The binder covers a patch of the crossover junction endodeoxyribonuclease RuvC from Actinomycetes where a strand runs into a proline-rich loop and then a helix. The strand exposes backbone for hydrogen bonding, while the helix mixes nonpolar side chains with charged ones.

Target sequence: MRVVGVDPGLTMCGLAAVDVETNRRATLVDVTVVGTPPDVPLDKRLLAIAEGIDAWLDRHEPDVVAIERVFSQLNVSTVMGTAQASGIVIAAAARRGIPVALHTP

The binder is a nanobody, numbered sequentially along its chain instead of by an antibody scheme.

Starting design: DVQLQASGGGSVQAGGSLRLSCVASQNNVFKNWGGWYRQVPGSQRERVALIITRYKDYAGSVEGRFTISRDNAKNSIYLQMNNLKPEDSAVYYCRAFFPKEYWGQGTQVTVSS

Co-folded model of the target and the binder:
Amino acid sequence: MRVVGVDPGLTMCGLAAVDVETNRRATLVDVTVVGTPPDVPLDKRLLAIAEGIDAWLDRHEPDVVAIERVFSQLNVSTVMGTAQASGIVIAAAARRGIPVALHTP
Amino acid sequence: DVQLQASGGGSVQAGGSLRLSCVASQNNVFKNWGGWYRQVPGSQRERVALIITRYKDYAGSVEGRFTISRDNAKNSIYLQMNNLKPEDSAVYYCRAFFPKEYWGQGTQVTVSS
Repeated sequence: MRVVGVDPGLTMCGLAAVDVETNRRATLVDVTVVGTPPDVPLDKRLLAIAEGIDAWLDRHEPDVVAIERVFSQLNVSTVMGTAQASGIVIAAAARRGIPVALHTP
Repeated sequence: DVQLQASGGGSVQAGGSLRLSCVASQNNVFKNWGGWYRQVPGSQRERVALIITRYKDYAGSVEGRFTISRDNAKNSIYLQMNNLKPEDSAVYYCRAFFPKEYWGQGTQVTVSS
């Protein structure tokens, strides 16, 4: 089973691909970061995340996408960006018929 | 540490062309994002062109005349500047964000009428 793991964010969006066996052995296939500067307009930042996740899903063709769930209220601007990036990832997976699993830290 | 080396600037008459290059000292620096900016003395740096995965974005003043491109094998981005105008004269800086900000040292472009 191939899993794409996502650590969502506008400034730094982490992407991983991992192969998980029935015995729960995991092998890292690939990892990258899609990052956007804060001074770039929001629409371009979201576009970068969307293009990055689309390319990643096309390349790795995972069975499931796992996303770290956003729950913090201590930094509103960071929470907003994380939620926006998560939405982009969820939509990209849904468009491809790939199930999404949400994880809490 | 990542270093960016910009080159290709020079003097040219209006209507001419130049190609700027920016080479990163490490792999994958420009894989997902790269940018060209320019600055005239006494002004803030302005965005000229971005390359974001497959997407390219240009300032309105250069659209149709400038083309940004990337060669991941050479860890490089480029700016092809055609039909140059005197108002394009500036120091041109390349920028990377991975996920820390990096700037090239700049390359001077001077366009005479």

At the outset, its CDR1 meets the target's strand and loop, CDR2 lies along the helix, and CDR3 rests against the loop. All structures and binding outcomes here are computer predictions, not measurements.

## Candidate 1: F97→L

Predicted binding is weaker with F97→L in CDR3. The phenylalanine lies against the target's T11 and the stretch from G35 to P38. Leucine yields no reliable model of the complex, so its contacts are unknown, but a flat ring may cover this backbone and proline surface better.

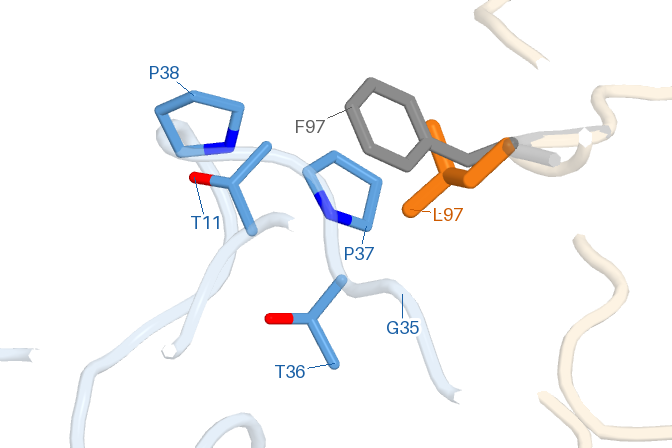
F97→L laid onto the earlier design's pose near target T11 and G35 to P38, with the old side chain gray, the new one orange and target residues blue. In every panel, a dashed line is a polar contact in that particular model; some don't hold up in repeat predictions, and the text doesn't count them.

## Candidate 2: I52→L

With I52→L in CDR2, predicted affinity increases. Isoleucine touches the target's A48, whereas leucine, branching farther from the backbone, also reaches L47 and probably fills this nonpolar patch better. The binder's R54 also rearranges, trading its salt bridge from target E51 to D58, meeting A55 and forming a backbone hydrogen bond with E51. This becomes the best design so far.

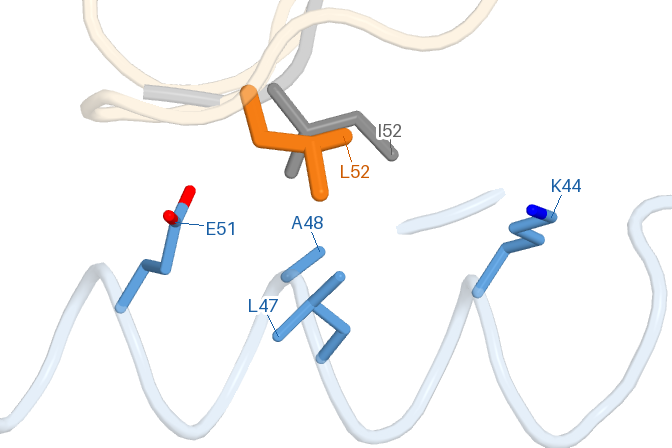
I52→L with target K44, L47, A48 and E51.

## Candidate 3: F97→I

F97→I makes the modelled interaction much weaker. The ring's contacts with target T11 and G35 to P37 give way to a complex that cannot be placed with confidence. Since leucine also falls short, hydrophobicity alone seems insufficient here.

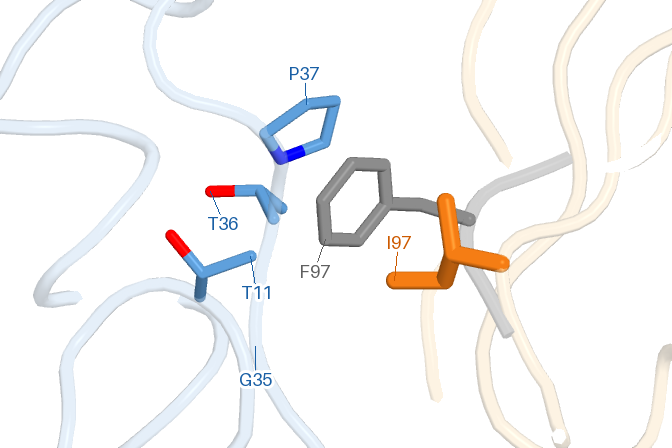
F97→I with target T11, G35, T36 and P37.

## Candidate 4: R54→N

Predicted affinity decreases on making R54→N in CDR2. Asparagine keeps the backbone hydrogen bond to target E51 but loses arginine's contact with A55 and salt bridge to D58, plausibly because it is short and neutral. The binder's N32 also loses its hydrogen bond to the target's V33 backbone.

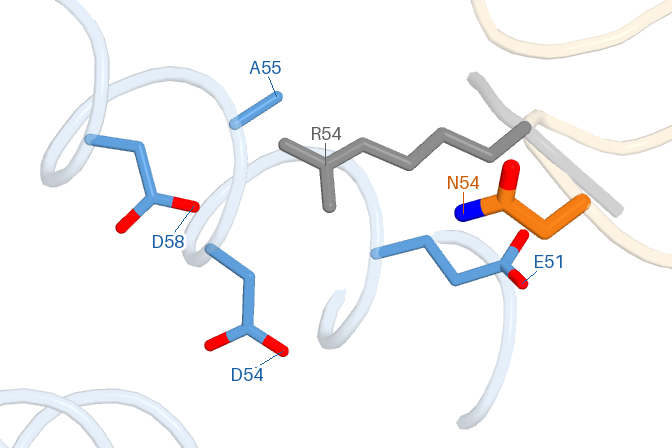
R54→N with target E51, D54, A55 and D58.

## Candidate 5: D57→W

The CDR2 mutation D57→W sharply weakens predicted binding. Aspartate sits against the target's K44 and forms a salt bridge with it. Tryptophan gives no dependable binding geometry, and may be too bulky as well as lacking the complementary charge.

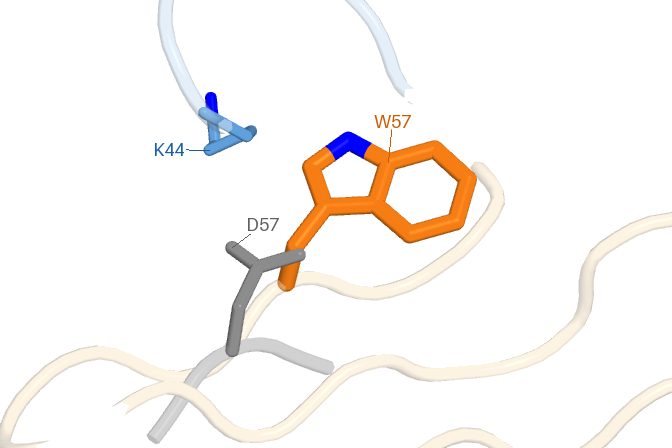
D57→W with target K44.

## Candidate 6: L50→R

For L50→R, also in CDR2, predicted affinity drops steeply. Leucine only grazes the target's V40, and the arginine variant finds no convincing pose. So slight a contact does not explain the loss, though a long charged side chain might disturb the surrounding packing.

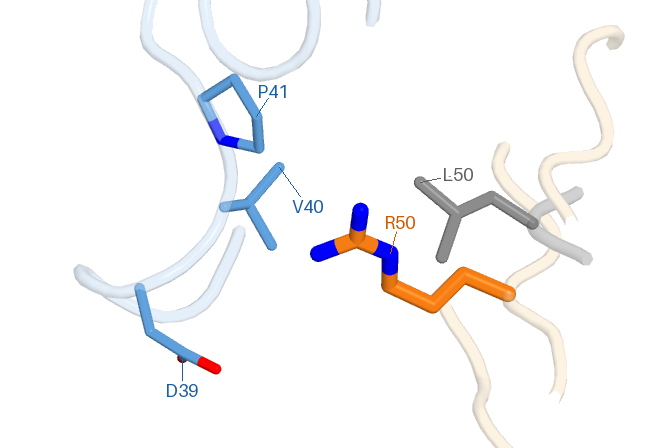
L50→R with target D39, V40 and P41.

## Candidate 7: L52→D

The modelled interaction gets far weaker with L52→D. Leucine covers the target's L47 and A48, while aspartate leaves the docking uncertain. A carboxylate would probably be costly to bury on this nonpolar patch, especially near the target's acidic E51.

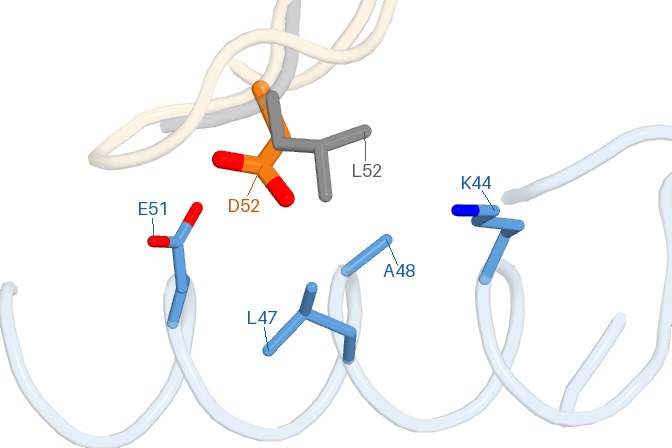
L52→D laid onto the earlier design's pose, with target K44, L47, A48 and E51.

## Candidate 8: K31→R/P99→A

Together, K31→R/P99→A give stronger predicted binding. In CDR1, arginine remains near the like charge of target R59, as lysine was. In CDR3, proline's packing against target M12 becomes a light brush of alanine against M12 and V33. The binder's W33 gains contact with target T36, while its R54 leaves A55 and its D57 loses the salt bridge to K44.

These contacts do not clearly explain the gain, and neither mutation can be credited alone. Both are carried forward in the best design so far.

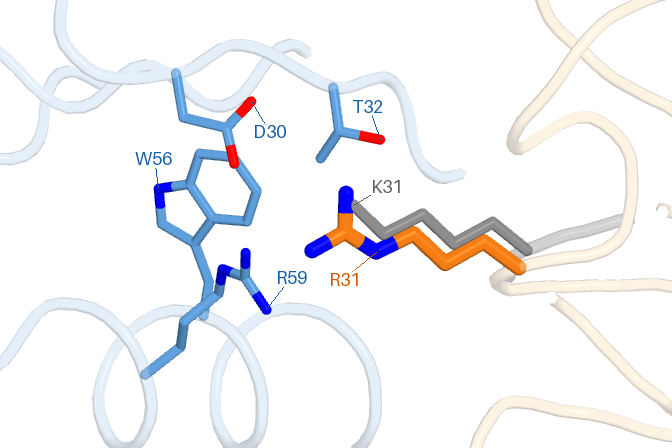
K31→R with target D30, T32, W56 and R59.

## Candidate 9: D57→R

D57→R brings a large decrease in predicted affinity. Arginine still touches the target's K44, but now sets one positive charge beside another, which is likely repulsive. Despite some new contacts elsewhere, the binder's W33 leaves target T36, framework R47 leaves P41, and T53 loses its backbone hydrogen bond to E51.

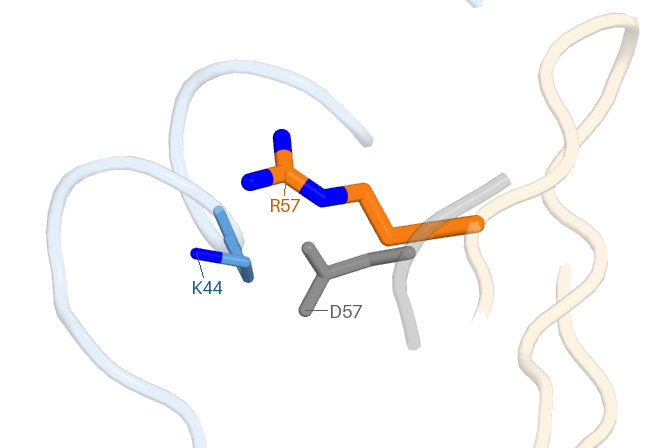
D57→R with target K44.

## Candidate 10: D57→V

Predicted binding weakens with D57→V. Valine keeps the contact with target K44, and the binder's T53 again loses its backbone bond to E51. Valine costs less than tryptophan or arginine, suggesting that a compact side chain is easier to accommodate. Aspartate may still help through its charge, even without a modelled salt bridge in the best design so far.

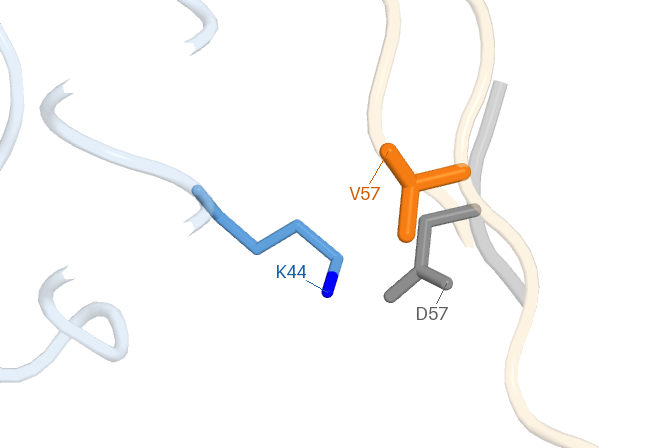
D57→V with target K44.

## Candidate 11: R31→Q

R31→Q leaves predicted affinity about the same. Glutamine removes the like-charge pairing with target R59 and hydrogen bonds to target T32. That looks favorable but brings no net gain, suggesting a tolerant position. Arginine stays.

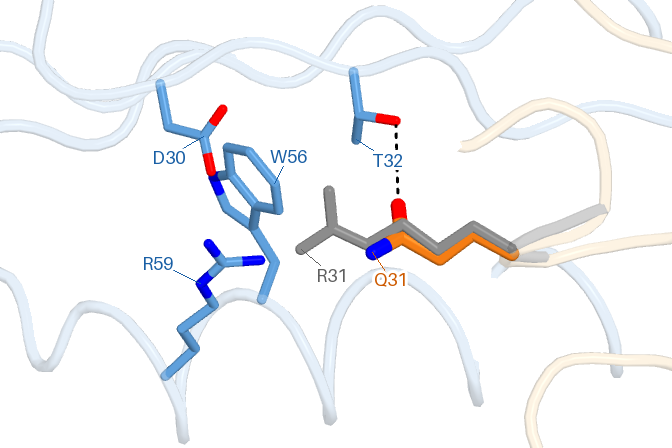
R31→Q with target D30, T32, W56 and R59.

## Candidate 12: L50→I/R95→S

The pair L50→I/R95→S weakens the modelled interaction. Isoleucine skims the target's V40 just as leucine does. In CDR3, serine makes no lasting contact where arginine lay against target P37 and paired with D39. The binder's R47 takes up a salt bridge to D39 but leaves P41. Losing R95 is the likelier cause, although neither mutation is tested alone.

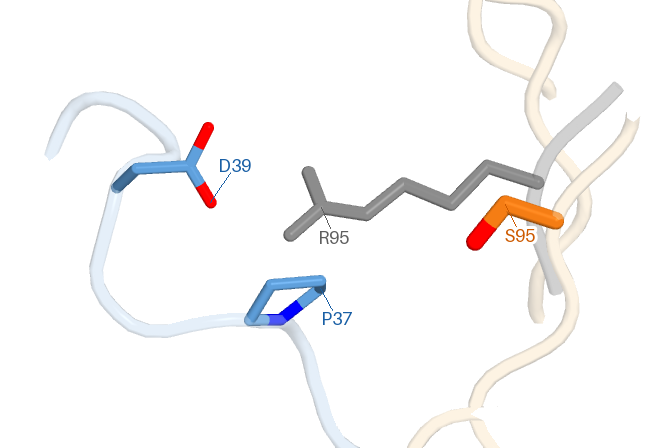
R95→S with target P37 and D39.

## Candidate 13: N32→Q

Predicted binding is much weaker after N32→Q in CDR1. Glutamine keeps asparagine's contact with target V34 and adds a hydrogen bond to T32, while the binder's W33 loses touch with T36. The contacts hardly account for so large a drop, though the extra methylene may crowd a close fit against the strand.

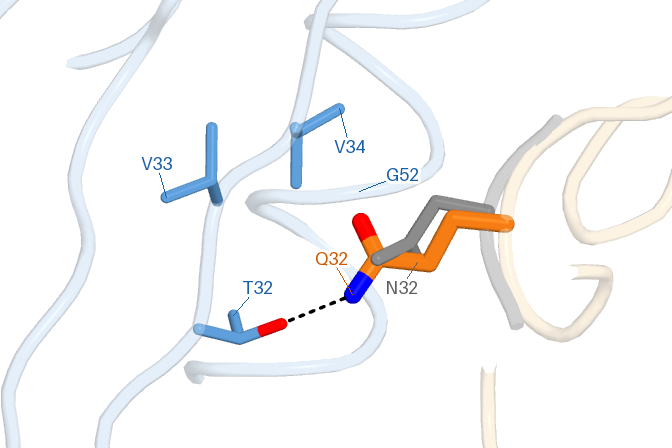
N32→Q with target T32, V33, V34 and G52.

## Candidate 14: T53→Y

With T53→Y in CDR2, predicted affinity decreases greatly. Tyrosine still touches target E51 and reaches A55, but the backbone hydrogen bonds from binder positions 53 and 54 to E51 disappear, and L52 shifts from target L47 to K44. The ring probably pushes CDR2 out of position, and salt bridges from binder R54 to E51 and binder D57 to K44 do not compensate.

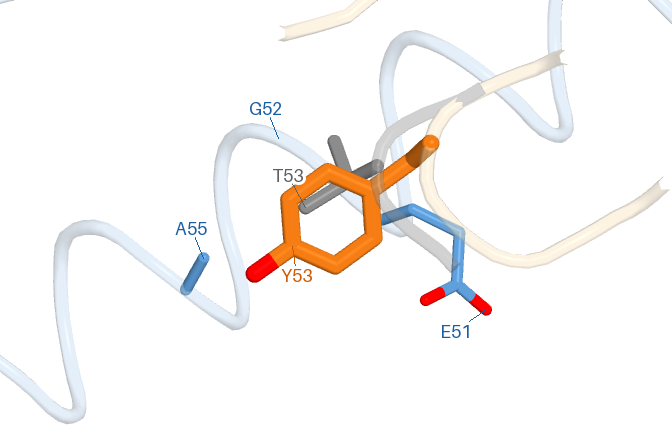
T53→Y with target E51, G52 and A55.

## Candidate 15: L52→V

L52→V makes predicted binding far weaker. In place of leucine's fit against target L47 and A48, there is no trustworthy pose. Given the isoleucine and aspartate results, this position appears to need both nonpolar character and enough reach, and valine is probably too short.

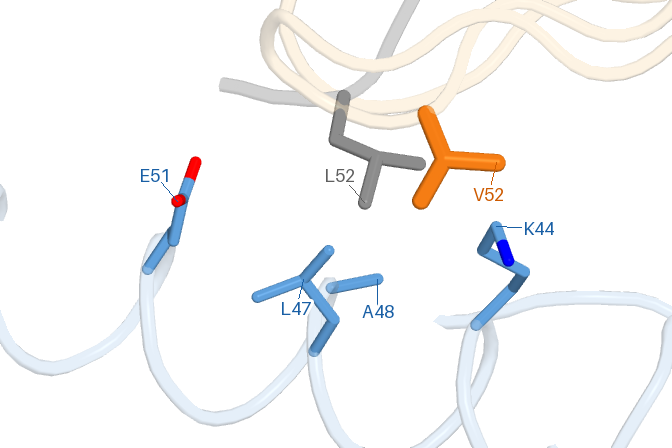
L52→V with target K44, L47, A48 and E51.

## Candidate 16: A99→V

The modelled interaction is essentially unchanged by A99→V. Alanine lightly touches target M12 and V33, valine only M12, and the binder's N32 gains a hydrogen bond to target T32. This peripheral position seems indifferent to the added bulk, and alanine is kept.

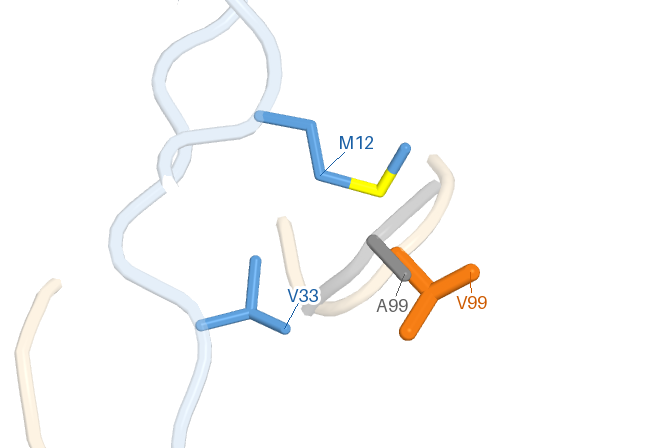
A99→V with target M12 and V33.

## Candidate 17: Y55→S

Predicted affinity increases greatly with Y55→S in CDR2. Serine gives up tyrosine's contact with target L47, keeps the backbone hydrogen bond to E51 and adds a side-chain bond to it. The binder's L52 now also meets E51, T53 meets G52, and N32 bonds to T32, although W33 leaves T36. The small hydroxyl side chain probably lets CDR2 settle closer to the helix while satisfying the glutamate. The mutation is kept.

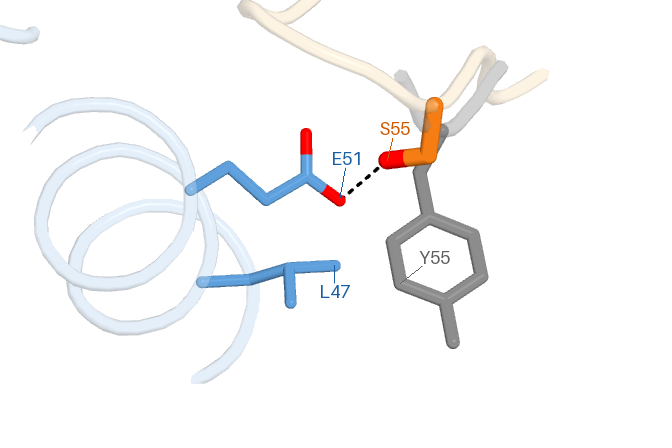
Y55→S with target L47 and E51.

## What the target wants

The best design overall carries K31→R/I52→L/Y55→S/P99→A. Its interface is modelled with confidence, and its predicted binding is far stronger than that of the starting design.

Final design: DVQLQASGGGSVQAGGSLRLSCVASQNNVFRNWGGWYRQVPGSQRERVALILTRSKDYAGSVEGRFTISRDNAKNSIYLQMNNLKPEDSAVYYCRAFFAKEYWGQGTQVTVSS

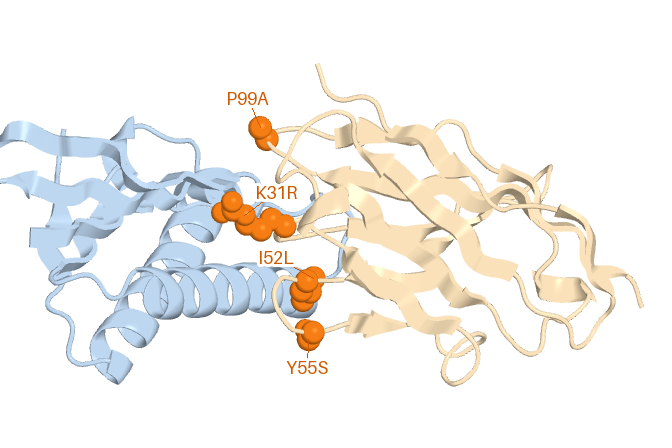
The whole final complex, with the target pale blue, the binder pale orange and side chains that differ from the start as orange spheres.

Along the target's helix, the predictions favor a close-fitting CDR2. That means leucine at binder position 52 over target L47 and A48, a compact threonine at 53 against E51 and G52, and serine at 55 hydrogen bonding to E51. Complementary charges flank these, with binder R54 pairing with target D58 and binder D57 with K44.

At the target's loop, they favor an aromatic ring at binder position 97 over T11 and G35 to P37, and probably arginine at 95 for P37 and D39. The binder's W33 and R47 also contact this loop, though neither is varied. Against the strand, asparagine is preferred to glutamine at binder position 32. Positions 31 and 99 look more forgiving, even though R31 pairs with target D30 in the final model.

The predictions argue against bulky rings at binder positions 53, 55 and 57, arginine at 50 or 57, a short or acidic residue at 52, a short neutral one at 54, and an aliphatic substitute for the ring at 97.